The target was the DUF3768 domain-containing protein from the Agrobacterium tumefaciens complex.

Target sequence: MGCAFKQNISGNAAGRAAAIREKNDAFRKSLSSGRVVLTPGVTNLNADHQRAVISGMKDFDDFSTDNDPYGEHDFGAVTVEDAVFFWKIDYYDLDLQFGSSDPADDDVTCRVLTIMRADEY

Starting nanobody, numbered sequentially along the chain: QVQLVESGGGLAKPGGSLRLSCVATGTFYFRNSMGWYRQAPGKDRELVAEIVSFIRFNYADSVKGRFTISRDDAKNAVYLQMSDLKSEDTAVYYCNILVLDKPNYPSGLKNYWGQGTRVTVSS

Computed backbone of the complex, before any changes:
């Protein structure tokens, strides 16, 4: 409950992977269409530092077969002021109890973006 | 382990104001995902407003310009200032906190709800 965001895309196998990626990219860059959580390593930062981490995450585009083998753009790393941070998108059911049955389907999926220090991972 | 206690609901006339308060007990949580949802009779629960640390403030379109979310980190509290109330704002309002203990596990995500506080807007 509290997470019913919808985006319109078509869904075959190749289209499903691209659909997941497009939804993840949109969420990462807007911080809308899902829930956002921060770990203590991020909440303990001052406001300017937090905003710098978010900006670095939004600008990240260094995805490759090595770091993103399924092409979903659901994980990445940024360095801000000599500290490394990760972000990660997980796919939950709408009640945030279990994993989503279909990450490409907004009717059954709530995306949760986690931003953390690398050493909290 | 996190408990949420809402207060401030009640009866208001159209055009009136109410201030909802939610106090979270738990020394671990502050400056994360906190918000207000509402459920009118016969309707699904819907987001009203959400605050995430210093980086996100989000409002339902139906309340933009009329409601303001804020927080007091020292008290582990989140507030909803409701102004220019309308009959369609009548609902039970719930406080929500979303916290993550274990970044790599779905079971590390904890979704806490308060008991709800009723707001009735009628002439």
């Amino acid at each position: 409950m509290g997470c019913a965001f919808k985006q319109n895309i078509s869904g075959n196998a190749a289209g499903r992977a691209a659909a997941i990626r497009e939804k993840n990219d949109a969420f990462r860059k807007s911080l809308s269409s899902g829930r956002v959580v921060l770990t203590p390593g991020v909440t303990n930062l001052n406001a300017d530092h937090q905003r710098a981490v978010i900006s670095g995450m939004k600008d990240f585009d260094d995805f490759s077969t090595d770091n993103d083998p399924y092409g979903e753009h659901d994980f990445g790393a940024v360095t801000v002021e000599d500290a490394v941070f990760f972000w990660k998108i997980d796919y939950y059911d709408l009640d945030l109890q279990f994993g989503s049955s279909d990450p490409a389907d907004d009717d059954v999926t709530c995306r949760v973006l986690t931003i953390m220090r690398a050493d909290e991972y | 382990q996190v408990q949420l206690v809402e207060s401030g609901g009640g009866l208001a006339k159209p055009g009136g104001s109410l201030r909802l308060s939610c106090v979270a007990t738990g020394t671990f949580y502050f400056r994360n995902s906190m918000g207000w949802y509402r459920q009118a009779p016969g309707k699904d629960r819907e987001l009203v407003a959400e605050i995430v640390s210093f980086i996100r403030f989000n409002y339902a379109d139906s309340v933009k310009g009329r409601f303001t979310i804020s927080r007091d980190d020292a008290k582990n509290a989140v507030y909803l200032q409701m102004s220019d109330l309308k009959s369609e704002d009548t609902a039970v309002y719930y406080c929500n906190i979303l916290v993550l203990d274990k970044p790599n596990y779905p079971s590390g995500l904890k979704n806490y709800w308060g008991q709800g506080t009723r707001v009735t807007v009628s002439s």

All structures and changes in binding described here were computed, and none was checked by experiment.

## Step 1: P106A

The CDR3 substitution P106A ranked far worse than the starting design, which remained the parent sequence. Binder Pro106 had rested against target Tyr92, whereas alanine found no lasting contact. Elsewhere, binder Tyr29 gained packing on target Pro40, but binder Asn32 and Arg56 each lost an interaction. Proline offers a nonpolar ring and restricts the backbone, so its removal may have cost both packing and loop shape.

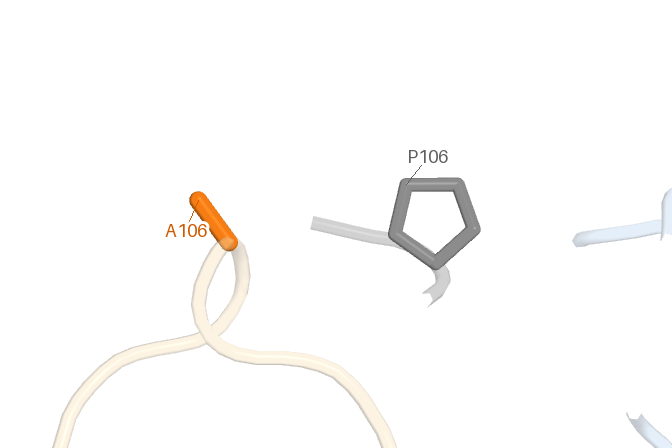
P106A, with the old binder laid onto the new pose, the old side chain gray and the new one orange; target residues, blue in close-ups, are too distant to appear here. In every panel, a dashed line is a polar contact in that particular model; the text follows the consensus of the predictions, so the two can differ.

## Step 2: S33G and I55W

Combining S33G in CDR1 with I55W in CDR2 was computed to be strongly unfavorable. In the parent sequence, Ser33 hydrogen-bonded to target Arg35, and Ile55 lay against the helical target residues Gln50 and Ile54. The variant could not be placed reliably on the target. Glycine removed a hydroxyl and tryptophan may have crowded the helix, but their effects could not be separated.

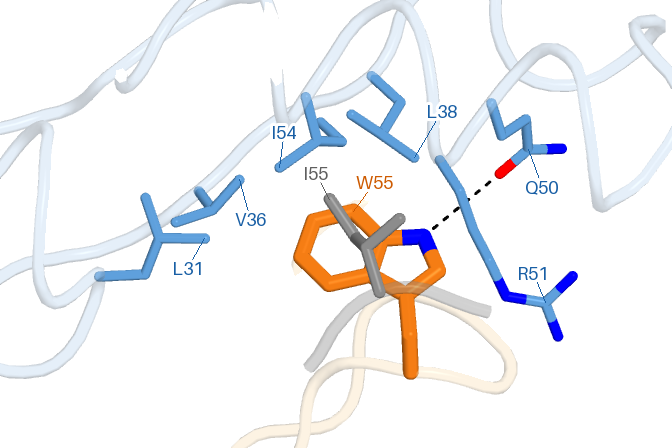
I55W among target Leu31, Val36, Leu38, Gln50, Arg51 and Ile54.

## Step 3: S33F

On its own, S33F scored far below the parent sequence. Phenylalanine lacks the hydroxyl that binder Ser33 had offered to Arg35, on a target strand, and no dependable model of the complex emerged. A plausible inference was that this position had too little room for an aromatic ring.

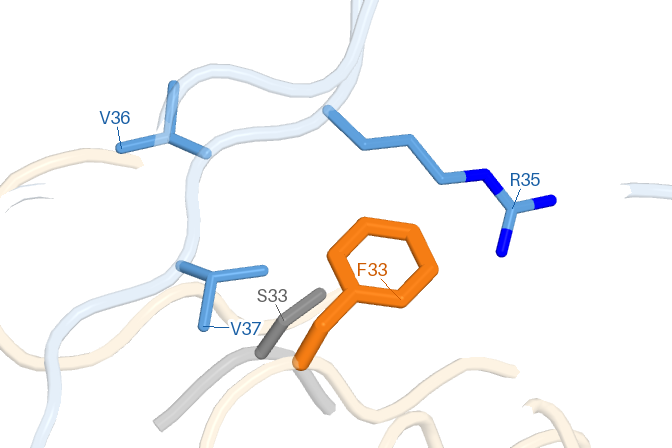
S33F beside target Arg35, Val36 and Val37.

## Step 4: I55M and N104D

Together, I55M in CDR2 and N104D in CDR3 were expected to hurt binding greatly. Binder Ile55 had touched target Gln50 and Ile54, while Asn104 had no consistent partner. Methionine replaced a branched side chain with a more flexible one, and aspartate added a negative charge. The variant's binding mode was uncertain, so contacts could not explain the loss.

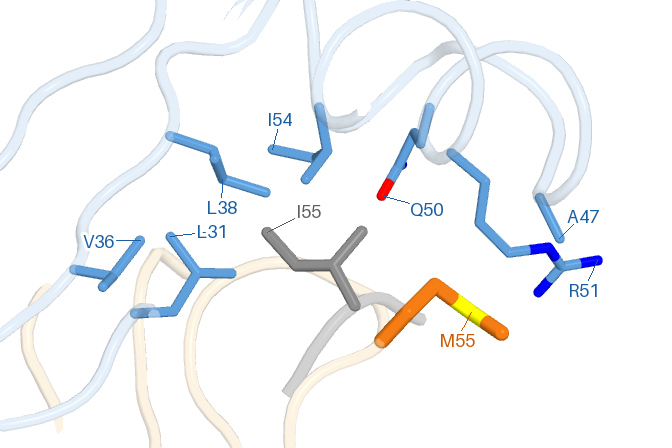
I55M laid onto the earlier design's pose, near target residues including Ala47, Gln50, Arg51 and Ile54.

## Step 5: V52Y and P103V

The variant carrying V52Y in CDR2 and P103V in CDR3 ranked much worse. Binder Val52 had fitted against the target strand residues Val36 and Leu38, whereas Pro103 only grazed target Thr39, Lys88 and Glu120. No trustworthy pose was found afterward. Tyrosine may have been too bulky for the nonpolar patch, or losing proline may have loosened CDR3.

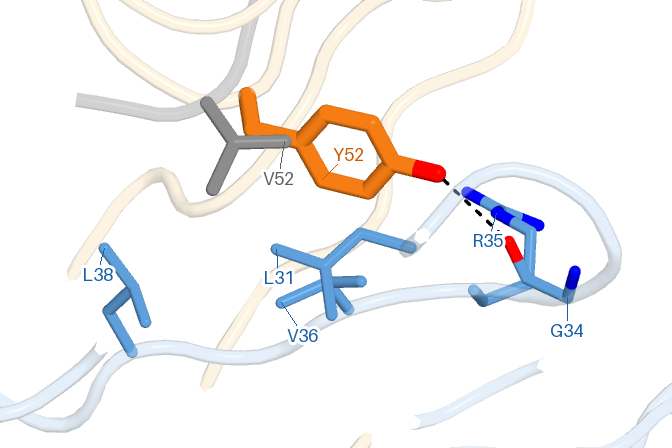
V52Y with target Leu31, Gly34, Arg35, Val36 and Leu38.

## Step 6: S33F and L98D

Pairing S33F with the CDR3 substitution L98D was computed to be highly unfavorable. Binder Ser33 had bonded to target Arg35, and Leu98 had covered target Arg35, Val37 and Leu96; the new contacts could not be established. Aspartate could in principle pair with arginine, but it is a poor replacement for a hydrophobic surface. Since S33F alone had already scored far below the parent sequence, this step said little about L98D.

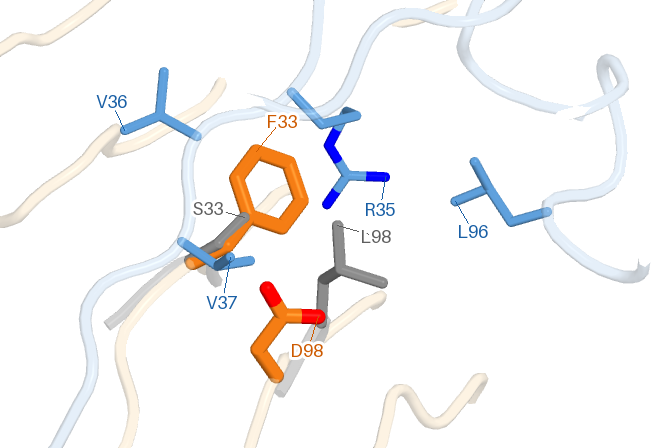
L98D and S33F laid onto the earlier design's pose, with target Arg35, Val36, Val37 and Leu96.

## Step 7: R56E

The CDR2 charge reversal R56E scored far below the parent sequence, which was still the starting design. Binder Arg56 had leaned on target Leu31 and hydrogen-bonded to the backbone of Leu31 and Gly34, in a loop. Glutamate touched target Leu31 and Ile54 but made neither bond. Binder Asn58 picked up a bond to the Leu31 backbone, while binder Phe54 left target Ala47. A carboxylate cannot donate hydrogen bonds to backbone carbonyls, and its charge was probably costly among nonpolar side chains.

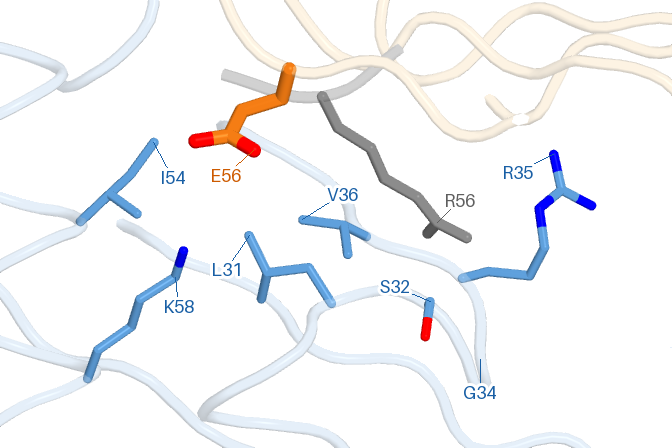
R56E with target Leu31, Ser32, Gly34, Arg35, Val36, Ile54 and Lys58.

## Step 8: F30H and R56L

With F30H in CDR1 and R56L in CDR2, the design ranked better and became the parent sequence. Binder Phe30 had only brushed target Thr43. Histidine, whose ring carries polar nitrogens, hydrogen-bonded to the backbone of target Leu38 and settled against Thr39, Pro40 and Thr43. Binder Leu56 gave up the arginine's backbone bonds but met target Leu31, Val36 and Leu38, a hydrophobic group that plausibly suited leucine better than glutamate.

Neighboring contacts shifted too. Binder Tyr29 reached target Pro40, Ile55 reached target Ala47, and Asn32 exchanged packing on target Leu38 for a bond to the Val36 backbone. Binder Val52 and Phe54 lost contact with target Val36 and Gln50, respectively. Neither substitution was tested alone, so the gain belonged to the pair.

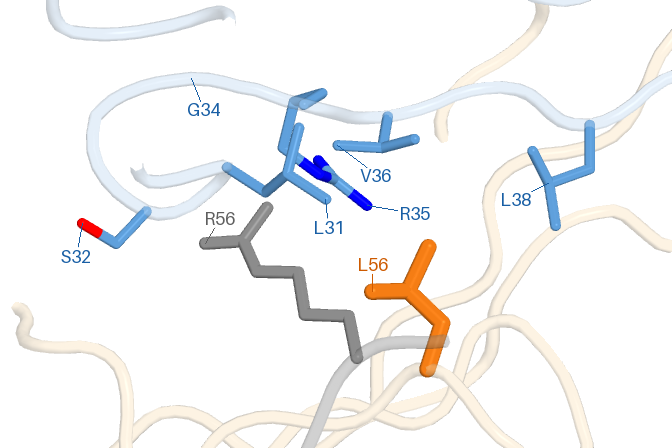
R56L with target Leu31, Ser32, Gly34, Arg35, Val36 and Leu38.

## Step 9: V52M and L98M

Introducing V52M in CDR2 and L98M in CDR3 was expected to hurt relative to the new parent sequence. Binder position 52 shifted from target Leu38 to Val36, while Met98 lay against target Arg35 as leucine had. Binder Phe54 and Asn58 gained contacts, but Leu56, Leu100 and Tyr105 lost packing on target Val36, Thr39 and Asp90, respectively. The longer, more flexible methionines may have disturbed a fit that suited branched side chains, though either could have been responsible.

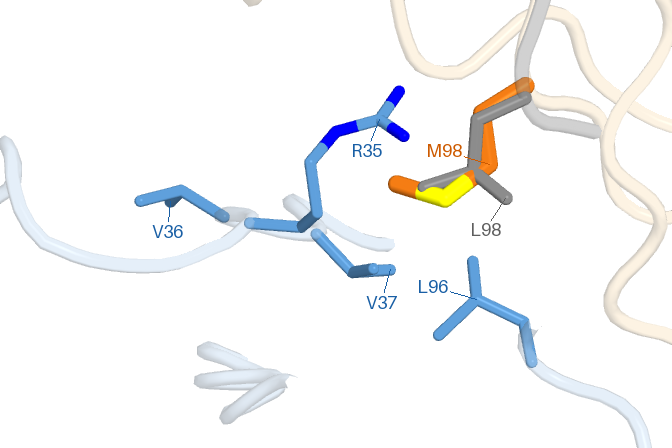
L98M beside target Arg35, Val36, Val37 and Leu96.

## Step 10: N32W and L98E

The combination of N32W in CDR1 and L98E in CDR3 ranked far worse. Binder Asn32 had hydrogen-bonded to the target backbone at Val36 and Leu38 while touching Val37, and binder Leu98 had rested on target Arg35. The variant's placement was unresolved. Tryptophan is poorly suited to copying a small amide's bonds along a strand, and any attraction between glutamate and Arg35 was evidently insufficient to rescue the pair.

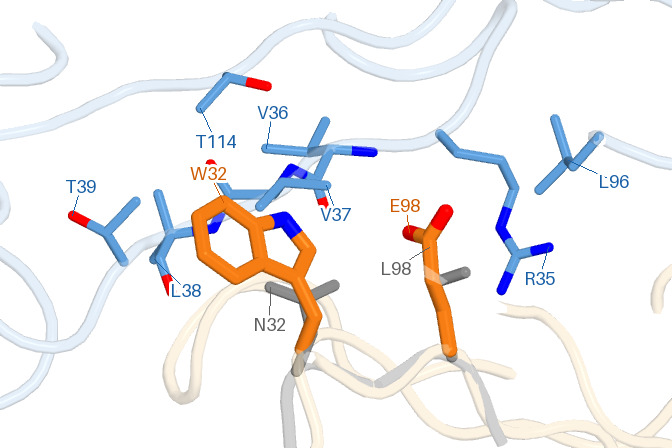
N32W and L98E laid onto the earlier design's pose, with target Arg35 through Thr39, Leu96 and Thr114.

## Step 11: N58K

The CDR2 substitution N58K was computed to be favorable and joined F30H and R56L in the parent sequence. Binder Asn58 had made only glancing contact with target Ser32. Lysine hydrogen-bonded to the target backbone at Leu31 and Gly34 and lay against Phe5. In the binder framework, Leu47 gained contact with target Phe5 and Trp113 with target Gly2, although His30 in CDR1 lost target Thr39.

Lysine thus engaged the same loop residues that Arg56 had once bonded to. Its length probably let the amino group reach their carbonyls while its hydrocarbon portion supplied packing.

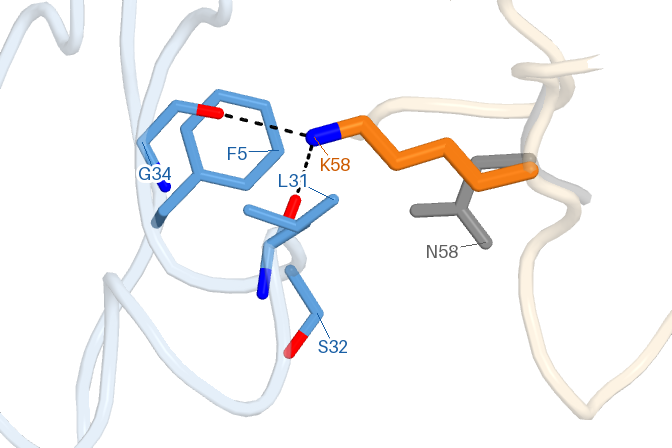
N58K with target Phe5, Leu31, Ser32 and Gly34.

## Step 12: N104S and K110R

A design with N104S and K110R, both in CDR3, scored below the updated parent sequence. By this stage, binder Asn104 hydrogen-bonded to the backbone of target Asp119 and Glu120 and also packed against Glu120. Serine kept none of these contacts, and binder Trp113 lost target Gly2. Position 110 had no persistent partner as either lysine or arginine. Serine's shorter reach was therefore the likelier cause, although it was not isolated.

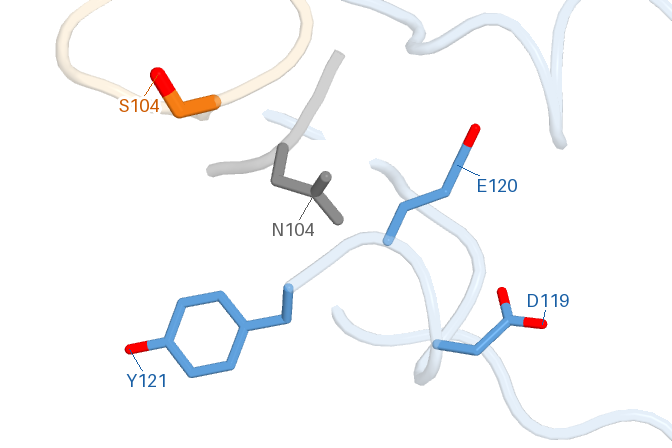
N104S near target Asp119, Glu120 and Tyr121.

## Step 13: N104L

Taken alone, N104L ranked worse. Leucine touched target Pro40 and Glu120, and binder His30 regained target Thr39, but the bonds from position 104 to the Asp119 and Glu120 backbone disappeared. Leucine is roughly the shape of asparagine without its polar atoms. As with serine, the result suggested that this site needed a hydrogen-bonding group with enough reach, for which extra packing did not compensate.

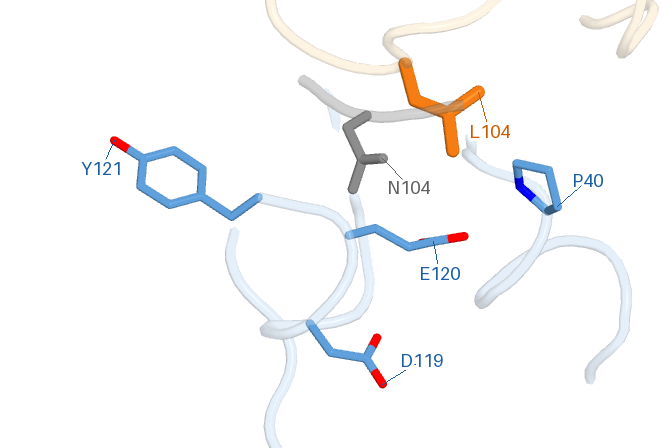
N104L with target Pro40, Asp119, Glu120 and Tyr121.

## Step 14: I55V and N96K

Making I55V in CDR2 alongside N96K in CDR3 was expected to hurt severely. Binder Ile55 had lain along the target helix at Ala47, Gln50 and Arg51, and binder Asn96 had hydrogen-bonded to target Arg35. The variant yielded no reliable arrangement. Valine may have reduced helix packing, while lysine would replace a hydrogen-bond acceptor with a positive charge beside arginine. Either or both could have mattered.

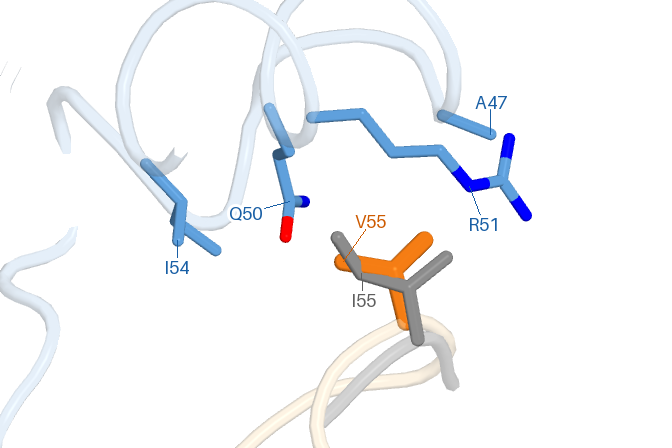
I55V beside target Ala47, Gln50, Arg51 and Ile54.

## Step 15: N32Y and Y105W

Joining N32Y in CDR1 to Y105W in CDR3 was computed to be unfavorable. Binder Tyr32 touched target Val37 and Leu38 but lacked the asparagine's backbone bonds. Binder Tyr105 had nestled among target Lys88, Asp90, Met116 and Tyr121, with a hydrogen bond to Asp90 and a backbone-to-backbone bond with Glu120. Tryptophan instead contacted target Val37 and Thr114.

Binder Tyr29 and His30 also lost interactions, while Ser33 regained its bond to target Arg35 and Leu56 its contact with target Leu31. Both larger rings traded specific polar bonds for different packing, which probably explained the decline.

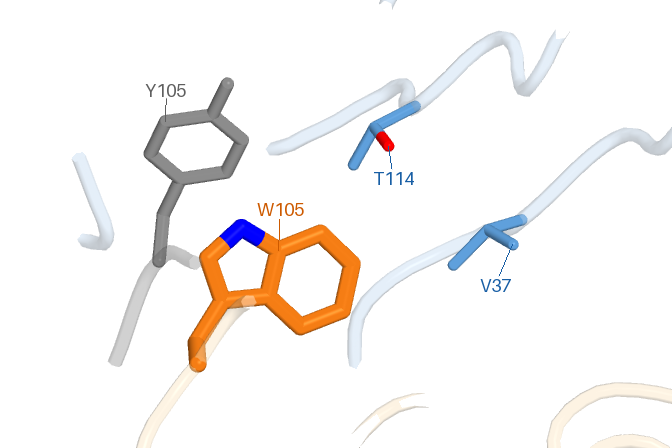
Y105W with target Val37 and Thr114, the old binder laid onto the new pose.

## Step 16: Y105W and L109K

The CDR3 pair Y105W and L109K scored far below the parent sequence. Of the tyrosine's partners, binder Trp105 retained only target Met116. Binder Leu109 had sat against target Tyr92 and Val112, whereas lysine contacted Val37 and Val112, bringing a charge to a nonpolar strand surface.

Binder Leu56 also shifted from target Val36 and Leu38 to Leu31 and Ile54, binder Phe54 lost target Ala47, and Ser33 recovered its bond to target Arg35. Lysine may have added to a penalty from tryptophan, but neither was tested alone.

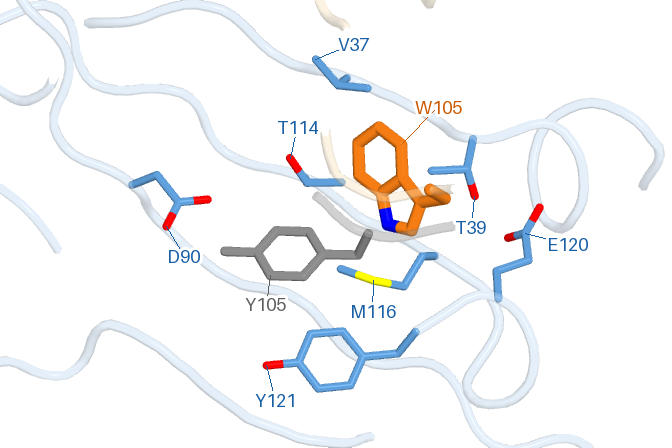
Y105W among target Val37, Thr39, Asp90, Thr114, Met116, Glu120 and Tyr121.

## Step 17: L109V

Shortening a CDR3 side chain with L109V was expected to hurt, and the parent sequence was retained. Where leucine had packed against target Tyr92 and Val112, valine merely skimmed these residues, Val37 and Leu96. Binder Ser33 regained its bond to target Arg35, but the framework contacts from Leu47 to target Phe5 and from Trp113 to target Gly2 were lost. Nonpolar character alone seemed insufficient here without leucine's reach.

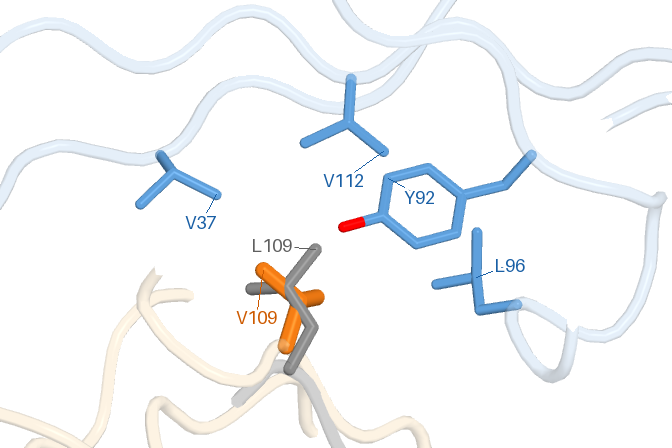
L109V near target Val37, Tyr92, Leu96 and Val112.

## The resulting design

The best design carried F30H, R56L and N58K. It ranked far better than the starting nanobody, and its interface was predicted with confidence.

Final sequence: QVQLVESGGGLAKPGGSLRLSCVATGTFYHRNSMGWYRQAPGKDRELVAEIVSFILFKYADSVKGRFTISRDDAKNAVYLQMSDLKSEDTAVYYCNILVLDKPNYPSGLKNYWGQGTRVTVSS

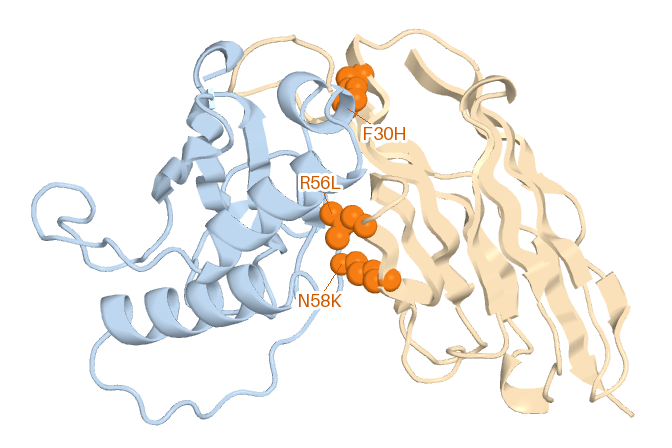
The whole final complex, with the target pale blue, the binder pale orange and side chains that differ from the start shown as orange spheres.

## What the predictions favored

The predictions favored a binder that hydrogen-bonded to exposed target backbone and covered the adjacent nonpolar surfaces with side chains of matching size. Along the target strand from Arg35 to Leu38, binder His30 and Asn32 supplied the backbone bonds, while Val52, Leu56, Leu98 and Leu100 supplied aliphatic packing. Target Arg35 was met by a salt bridge from binder Glu50 and a hydrogen bond from Asn96. On the target helix, binder Ser53 bonded to Gln50, with Phe54 and Ile55 packing alongside. Support for most of these positions came from modelled contacts or paired substitutions.

Single substitutions gave clearer preferences in the binder: a long donor such as lysine at 58 for the target's Leu31 and Gly34 backbone, asparagine at 104 for the Asp119 and Glu120 backbone, and leucine at 109 for Tyr92 and Val112. In the starting design, they also favored proline over alanine at 106 and serine over phenylalanine at 33. Tyrosine appeared preferable to tryptophan at 105, where it combined ring packing with a bond to target Asp90.

The predictions argued against a negative charge at binder position 56, a shorter side chain at 109, and giving up the backbone bonds at 104. With less certainty, because the substitutions came in pairs, they also argued against bulky rings at 32, 52 and 55, acidic residues at 98, and lysine at 96 or 109.